# Mutating a minibinder against nucleoid-associated protein GIX03_14725

Methionine is the signature residue of this site, recurring along the target's helices to form a flexible, oily surface beside polar loops and an acidic patch. The target is nucleoid-associated protein GIX03_14725 from a Vulcanimicrobiota bacterium, and the binder is a 77-residue helical minibinder. Nothing here is measured in a lab: every structure and every outcome is computed.

Target sequence: MNQAQMMAQMKKMQAEMARAQDELAATIVSGSAGGNAVTVEMTCDNRVKAVKLAKEAIDPDDAETLEDLLVVAINDAATKAQEASSRRMSSLTGGMRIPGLT

Starting binder: SDDDEEKLRIVKQIMVELNMLKQKLRQLRLLAKFLEVIVPRNGNESAARRLPEAERKIAEVEEEIERLEAELDEAMS

Here is the predicted structure of the unmutated complex.
């Protein structure tokens, strides 16, 4: 394969990845903590779209519990976004798992 | 040839891995920014332990990205 053919294949791959990234940006996953106490909605390209709190999770005398639940919910949403992104991106390489990203 | 096909496969794999690592980096930076806000405001001890861990992982991912970018450049030469 000459240099021009390699460059064309890379450009094609970049376009496929850009299209996949656009699809992921439009895909919402949900992470939660404390049952329904905290819910974080996140795009699969890692943009937080919404944070929803049950009224019972709001305690002015105990902000630390809510903050801890938020960390858990954010991490849960991020894990789901990563899994969806991994599945979509691995389809571009013939279904191969992406090593070292878990 | 078989060598050319394997080289192209490696290049494509590195390109996808870089994209995924950059996505992971965004996730880690989001978490670190959130932790930075809640540590000084409320003195949250759990967040204070988690922030250095997130910063360490950020540095590790940044180093891996650099390594893969160099590997990609070598594969392209």
């Amino acid at each position: 394969m000459n240099q021009a053919q390699m460059m064309a294949q890379m450009k094609k791959m970049q376009a496929e990845m850009a299209r996949a990234q656009d699809e992921l940006a439009a895909t919402i996953v949900s992470g939660s903590a404390g049952g329904n106490a905290v819910t974080v909605e996140m795009t699969c390209d890692n943009r937080v779209k919404a944070v929803k709190l049950a009224k019972e999770a709001i305690d002015p005398d105990d902000a630390e519990t809510l903050e801890d639940l938020l960390v858990v919910a954010i991490n849960d949403a991020a894990t789901k976004a990563q899994e969806a992104s991994s599945r979509r991106m691995s389809s571009l390489t013939g279904g191969m798992r992406i090593p070292g990203l878990t | 040839s078989d060598d050319d096909e394997e080289k192209l496969r490696i290049v494509k794999q590195i390109m996808v891995e870089l994209n995924m690592l950059k996505q992971k980096l965004r996730q880690l930076r989001l978490l670190a920014k959130f932790l930075e806000v809640i540590v000084p405001r409320n003195g949250n001890e759990s967040a204070a332990r988690r922030l250095p861990e997130a910063e360490r992982k950020i540095a590790e991912v940044e180093e891996e990205i650099e390594r893969l970018e160099a590997e990609l450049d070598e594969a392209m030469s």

Each step mutates the baseline, the best binder so far, and is compared with it.

## 1. Binder positions 17 and 44

The mutations are E to F at position 17 and N to V at position 44. Binder E17, in the first helix, rests against target I98, while binder N44, in a loop, touches target E64 and hydrogen-bonds to E67 and D68.

Predicted affinity falls, and neither is kept. F17 still meets I98 and V44 still meets E64, but valine's side chain cannot hydrogen-bond to the acids. That may be the cost, though the mutations are not separated.

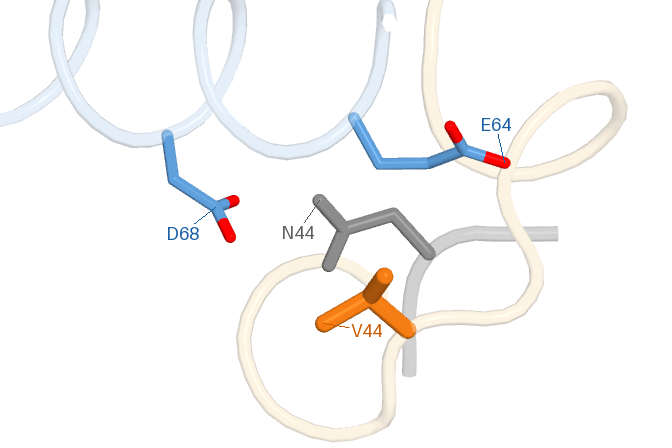
N to V at position 44 near target E64 and D68, with the old binder laid onto the new pose, the old side chain gray, the new one orange and target residues blue. The close-ups each come from a single predicted structure, whose polar contacts are dashed; the description keeps to bonds found in a majority of the models.

## 2. Binder position 9

The mutation is R to W at position 9, in the first helix, where arginine grazes target M96.

Predicted binding is essentially unchanged, so the baseline stays. W9 only brushes target T93, probably too peripheral a contact to bury its ring. Binder Q13 gains a hydrogen bond to T93, while binder M15 leaves target Q14.

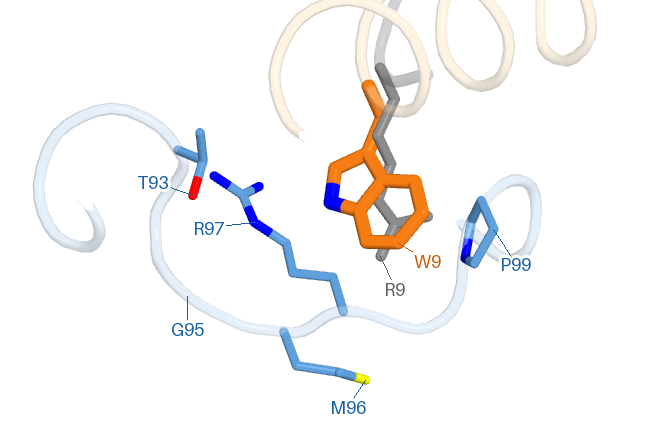
R to W at position 9, with target T93, M96 and P99.

## 3. Binder position 13

This step changes Q to V at position 13. The glutamine sits in the first helix, making only glancing contact with target T93 and M96.

The model finds binding about as likely as before, and glutamine stays. V13 settles against T93, but this small contact apparently adds little.

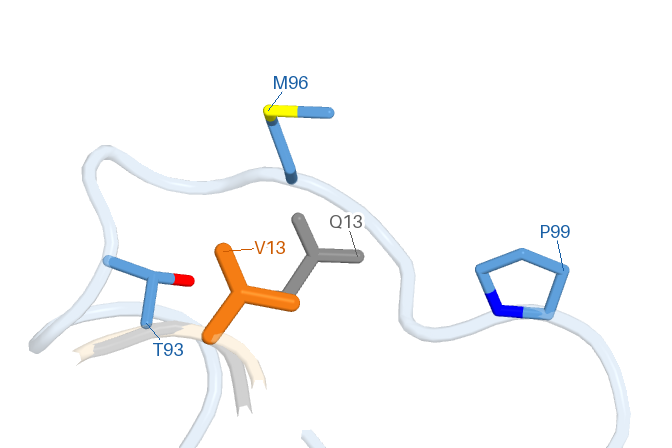
Q to V at position 13, with target T93, M96 and P99.

## 4. Binder position 44

The mutation is N to S at position 44, the loop residue that touches target E64 and hydrogen-bonds to E67 and D68.

Predicted affinity holds roughly steady, and the baseline is retained. The shorter serine loses those bonds and only skims E64 and E67. The contacts do not explain why this is tolerated.

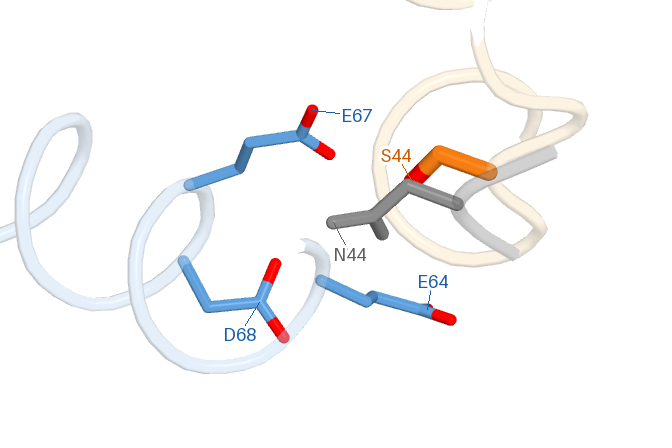
N to S at position 44, with target E64, E67 and D68.

## 5. Binder positions 19 and 20

Two first-helix neighbors change: N to Y at position 19 and M to F at position 20. Binder N19 touches target M17, and binder M20 lies against target S85, S86, M89 and L101.

The design is predicted to bind more tightly and becomes the baseline. Y19 keeps target M17 and extends to Q21 and M89, while F20 keeps S85, S86 and M89 and exchanges L101 for I98. Aromatic rings pack well against methionine, which may explain the gain, but the credit belongs to the pair.

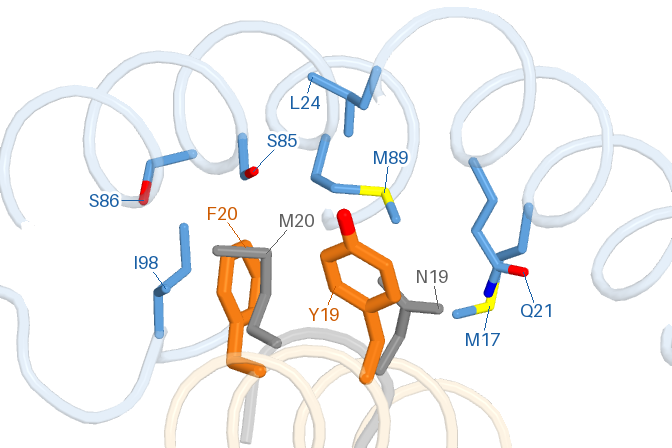
N to Y at position 19 and M to F at position 20, with target M17, Q21, S85, M89 and I98.

## 6. Binder positions 8 and 17

The mutations are L to D at position 8 and E to I at position 17. Binder L8, early in the first helix, nestles against target M1, M6 and Q9, and binder E17 now touches target P99.

Predicted binding is sharply reduced, and both are dropped. D8 hardly reaches Q9, I17 only grazes I98, and binder Q23 loses hydrogen bonds to target C44 and S85. A short, charged side chain among methionines is the likelier cause, though it is not tested alone.

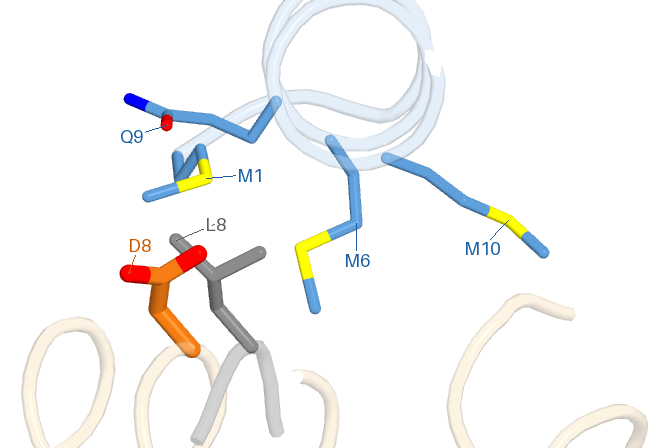
L to D at position 8, with target M1, M6, Q9 and M10.

## 7. Binder position 19

Here the mutation is Y to L at position 19, where tyrosine spans target M17, Q21 and M89.

The design is far less likely to bind, by the model, so tyrosine stays. Leucine touches the same residues, yet binder Q23 and Q27 lose hydrogen bonds to the target backbone, and binder F34 leaves target I74. The larger ring may seat the helix in a way that supports those contacts.

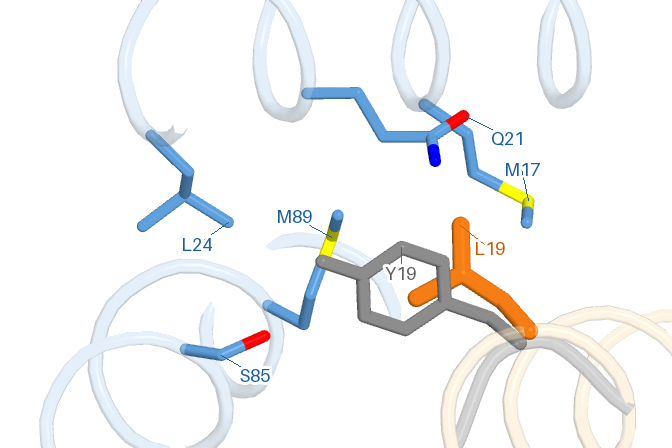
Y to L at position 19, with target M17, Q21 and M89.

## 8. Binder positions 20 and 34

This step changes F to S at position 20 and F to K at position 34, both in the first helix. Binder F20 covers target S85, S86, M89 and I98, while binder F34 sits on target L70, V71 and I74.

Predicted affinity falls, and the baseline stands. Neither new residue holds a steady contact, and the binder shifts on the target. A tiny serine and a charged lysine are probably poor covers for these largely nonpolar patches, though their effects cannot be separated.

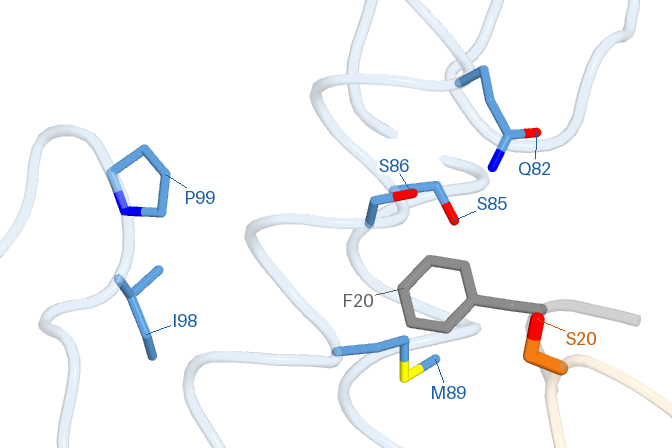
F to S at position 20, with target S85, S86, M89 and I98.

## 9. Binder position 20

The mutation is F to H at position 20, replacing the ring that lies on target S85, S86, M89 and I98.

The variant is predicted to bind more weakly and is set aside. H20 keeps M89 and hydrogen-bonds to S85, but gives up S86 and I98, while binder Q23 loses its bonds to target S85 and C44. A larger, nonpolar ring seems more useful here than a polar one.

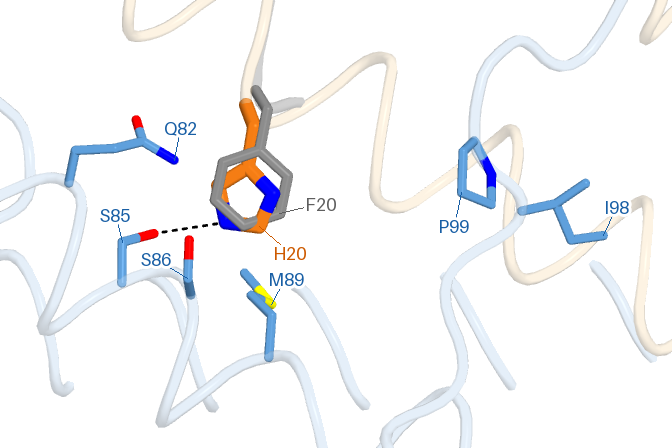
F to H at position 20, with target S85, S86, M89 and I98.

## 10. Binder position 50

In the second helix, the mutation is R to S at position 50. The arginine leans on target V71.

Predicted binding is improved, and S50 joins the baseline. Serine makes no lasting target contact, but binder Y19 now packs against target S85 and hydrogen-bonds to it. Removing a bulky, charged group from beside a valine may let the binder settle better.

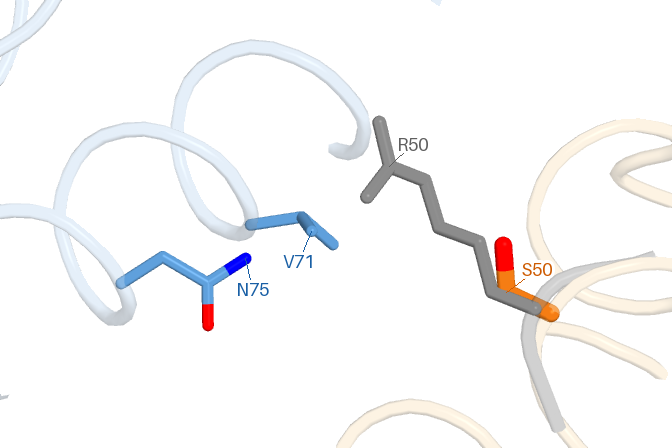
R to S at position 50, with target V71 and N75.

## 11. Binder positions 19 and 45

The mutations are Y to M at position 19 and E to I at position 45. Binder Y19 touches target Q21, S85 and M89, with a hydrogen bond to S85. Binder E45, in the second helix, skims target E64.

The model rates binding less likely, so neither is carried forward. The new methionine touches target M17 and M89 but loses Q21 and S85, while I45 remains marginal. As in step 7, losing tyrosine is a plausible cause, although position 45 may contribute.

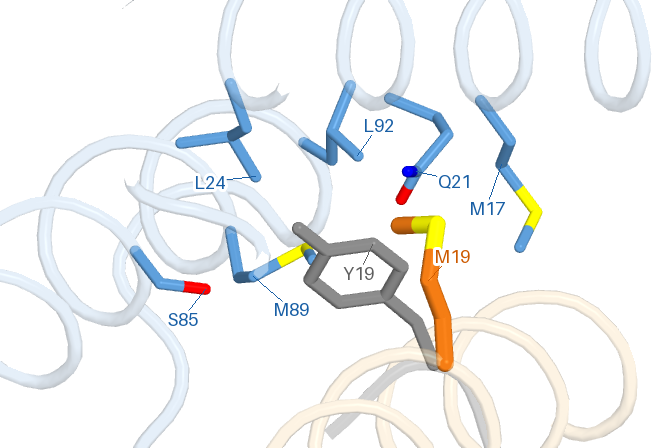
Y to M at position 19, with target M17, Q21, S85 and M89.

## 12. Binder position 42

This step changes N to Q at position 42, at the end of the first helix. The asparagine touches and hydrogen-bonds to target E67.

Predicted affinity drops steeply, and asparagine stays. Q42 still touches E67 but no longer bonds to it, and binder Y19 stops packing against target S85. The extra methylene probably puts the amide out of position.

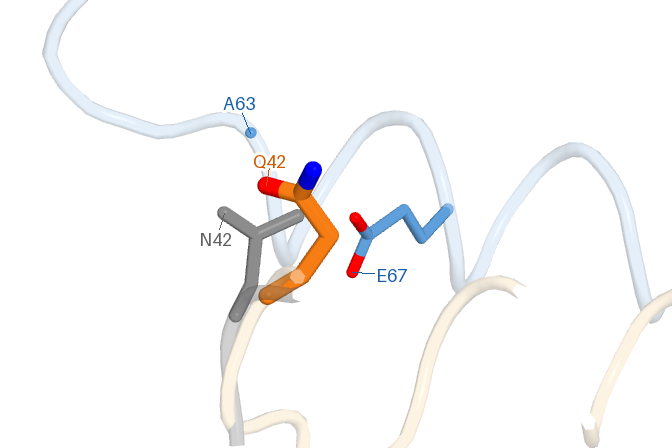
N to Q at position 42, with target A63 and E67.

## 13. Binder positions 23 and 34

The mutations are Q to T at position 23 and F to Y at position 34. Binder Q23, midway along the first helix, touches target Q82 and hydrogen-bonds to S85 and the backbone of C44 and A81. Binder F34 rests on target L70, V71 and I74.

Predicted binding is about the same, leaving the baseline in place. T23 meets target D45 and bonds through its own backbone to N46. Y34 keeps L70 and V71, loses I74 and bonds to the backbone of E67. New contacts may offset the lost ones.

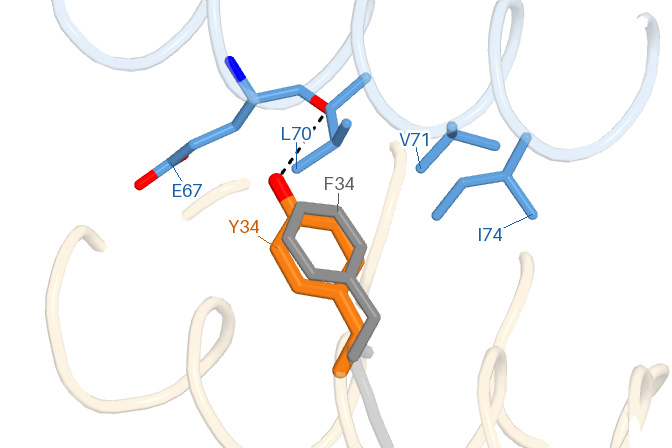
F to Y at position 34, with target E67, L70, V71 and I74.

## 14. Binder positions 16 and 27

Two first-helix residues change: V to A at position 16 and Q to N at position 27. Binder V16 sits against target T93, while binder Q27 touches target N46 and A78 and hydrogen-bonds to the A78 backbone.

The design is predicted to bind much more weakly and is discarded. A16 only brushes target T93 and I98. N27 keeps both neighbors but bonds to N46 instead, and binder Y19 leaves target S85. Either shortened side chain could be responsible.

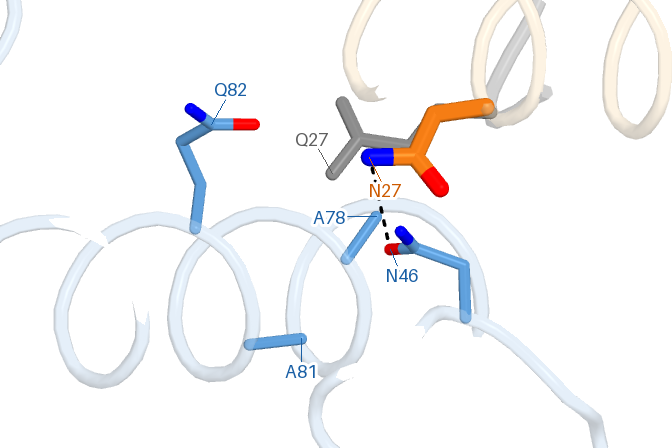
Q to N at position 27, with target N46 and A78.

## 15. Binder position 44

The mutation N to S at position 44 returns, on a baseline carrying Y19, F20 and S50. Asparagine still touches target E64 and bonds to E67 and D68.

Predicted binding is greatly reduced, so N44 stays. Serine just grazes E64, and binder Y19 loses target S85. The loop's hydrogen bonds are also lost in step 4, with little effect, so their value may depend on the rest of the binder.

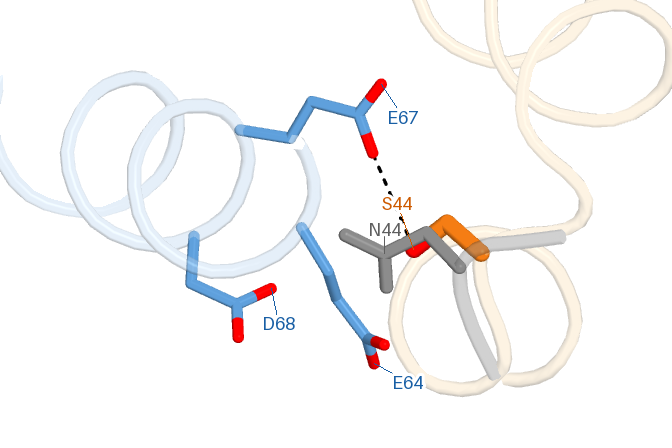
N to S at position 44, with target E64, E67 and D68.

## 16. Binder position 35

The mutation is L to P at position 35, within the first helix, where leucine has only slight contact with target V71.

By the model, binding is far less likely, and leucine is retained. P35 has no stable target contact, the binder moves, and its Y19 loses the bond to target S85. Proline cannot donate a backbone hydrogen bond and probably distorts the helix that carries most of the interface.

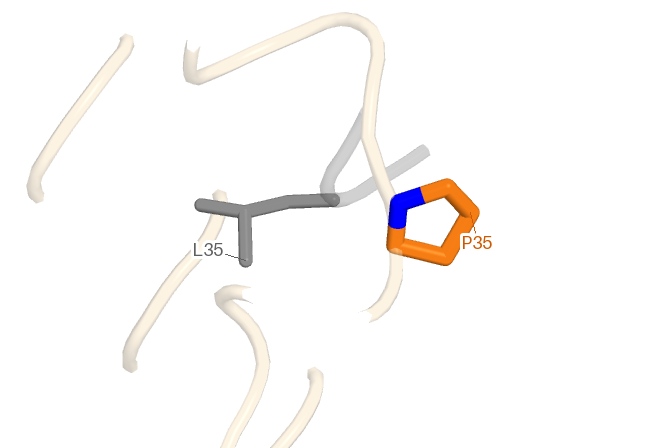
L to P at position 35, with the old binder laid onto the new pose and no target residue near enough to draw.

## 17. Binder position 9

This step repeats R to W at position 9. In the current baseline, the arginine makes no consistent target contact.

Predicted affinity rises, unlike in step 2, and W9 enters the baseline. Tryptophan makes no steady contact either, but binder V11 gains target M13, and binder K12 forms a salt bridge with target E16. Any benefit appears indirect, and the contacts at position 9 do not explain it.

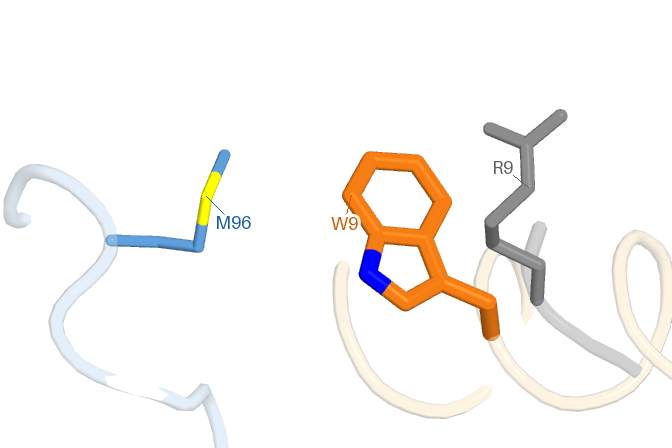
R to W at position 9, with target M96.

## 18. Binder positions 13 and 50

The mutations are Q to V at position 13 and S to A at position 50. Binder Q13 skims target T93 and M96, and binder S50 has no regular target contact.

Predicted binding is effectively unchanged, and neither is adopted. Neither new residue engages the target steadily. Binder W9 gains target T93 while binder F20 loses I98, which may roughly balance.

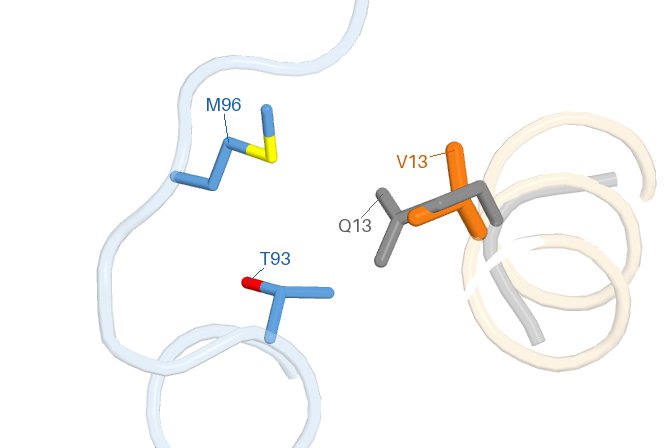
Q to V at position 13, with target T93 and M96.

## The final binder

The best design comes from step 17 and carries W9, Y19, F20 and S50. It is predicted to bind much more tightly than the starting binder, with a confidently modelled interface.

Final binder: SDDDEEKLWIVKQIMVELYFLKQKLRQLRLLAKFLEVIVPRNGNESAARSLPEAERKIAEVEEEIERLEAELDEAMS

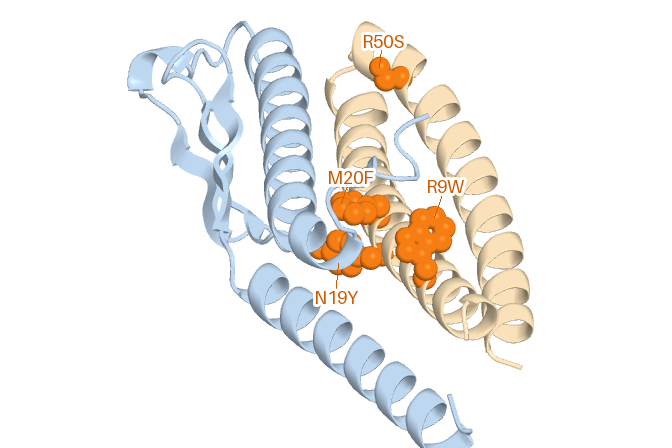
The final complex, with the target pale blue, the binder pale orange and side chains that differ from the start as orange spheres.

## What this target wants

The predictions favor a long, unbroken helix with nonpolar side chains facing the target's methionines. Binder L8, V11 and M15 cover the stretch from target M6 to M17, with binder K12 pairing with target E16. At the center, the model prefers tyrosine at binder position 19, reaching target Q21, S85 and M89, and phenylalanine at 20, against M89 and I98. Farther along, an aromatic ring at binder position 34 suits target L70 and V71.

Polar contacts appear to need the right reach. Binder Q23 and Q27 bond to the target backbone, although a variant with T23 and Y34 fares about as well. Asparagines at binder positions 42 and 44 serve the acidic patch around target E67 and D68. A small residue is favored at binder position 50, while the benefit of W9 depends on context.

The predictions argue against leucine at binder position 19, histidine at 20, glutamine at 42, proline at 35 and, in the later baseline, serine at 44. On the weaker evidence of paired mutations, they also discourage charge at 8 or 34 and shorter side chains at 16 or 27.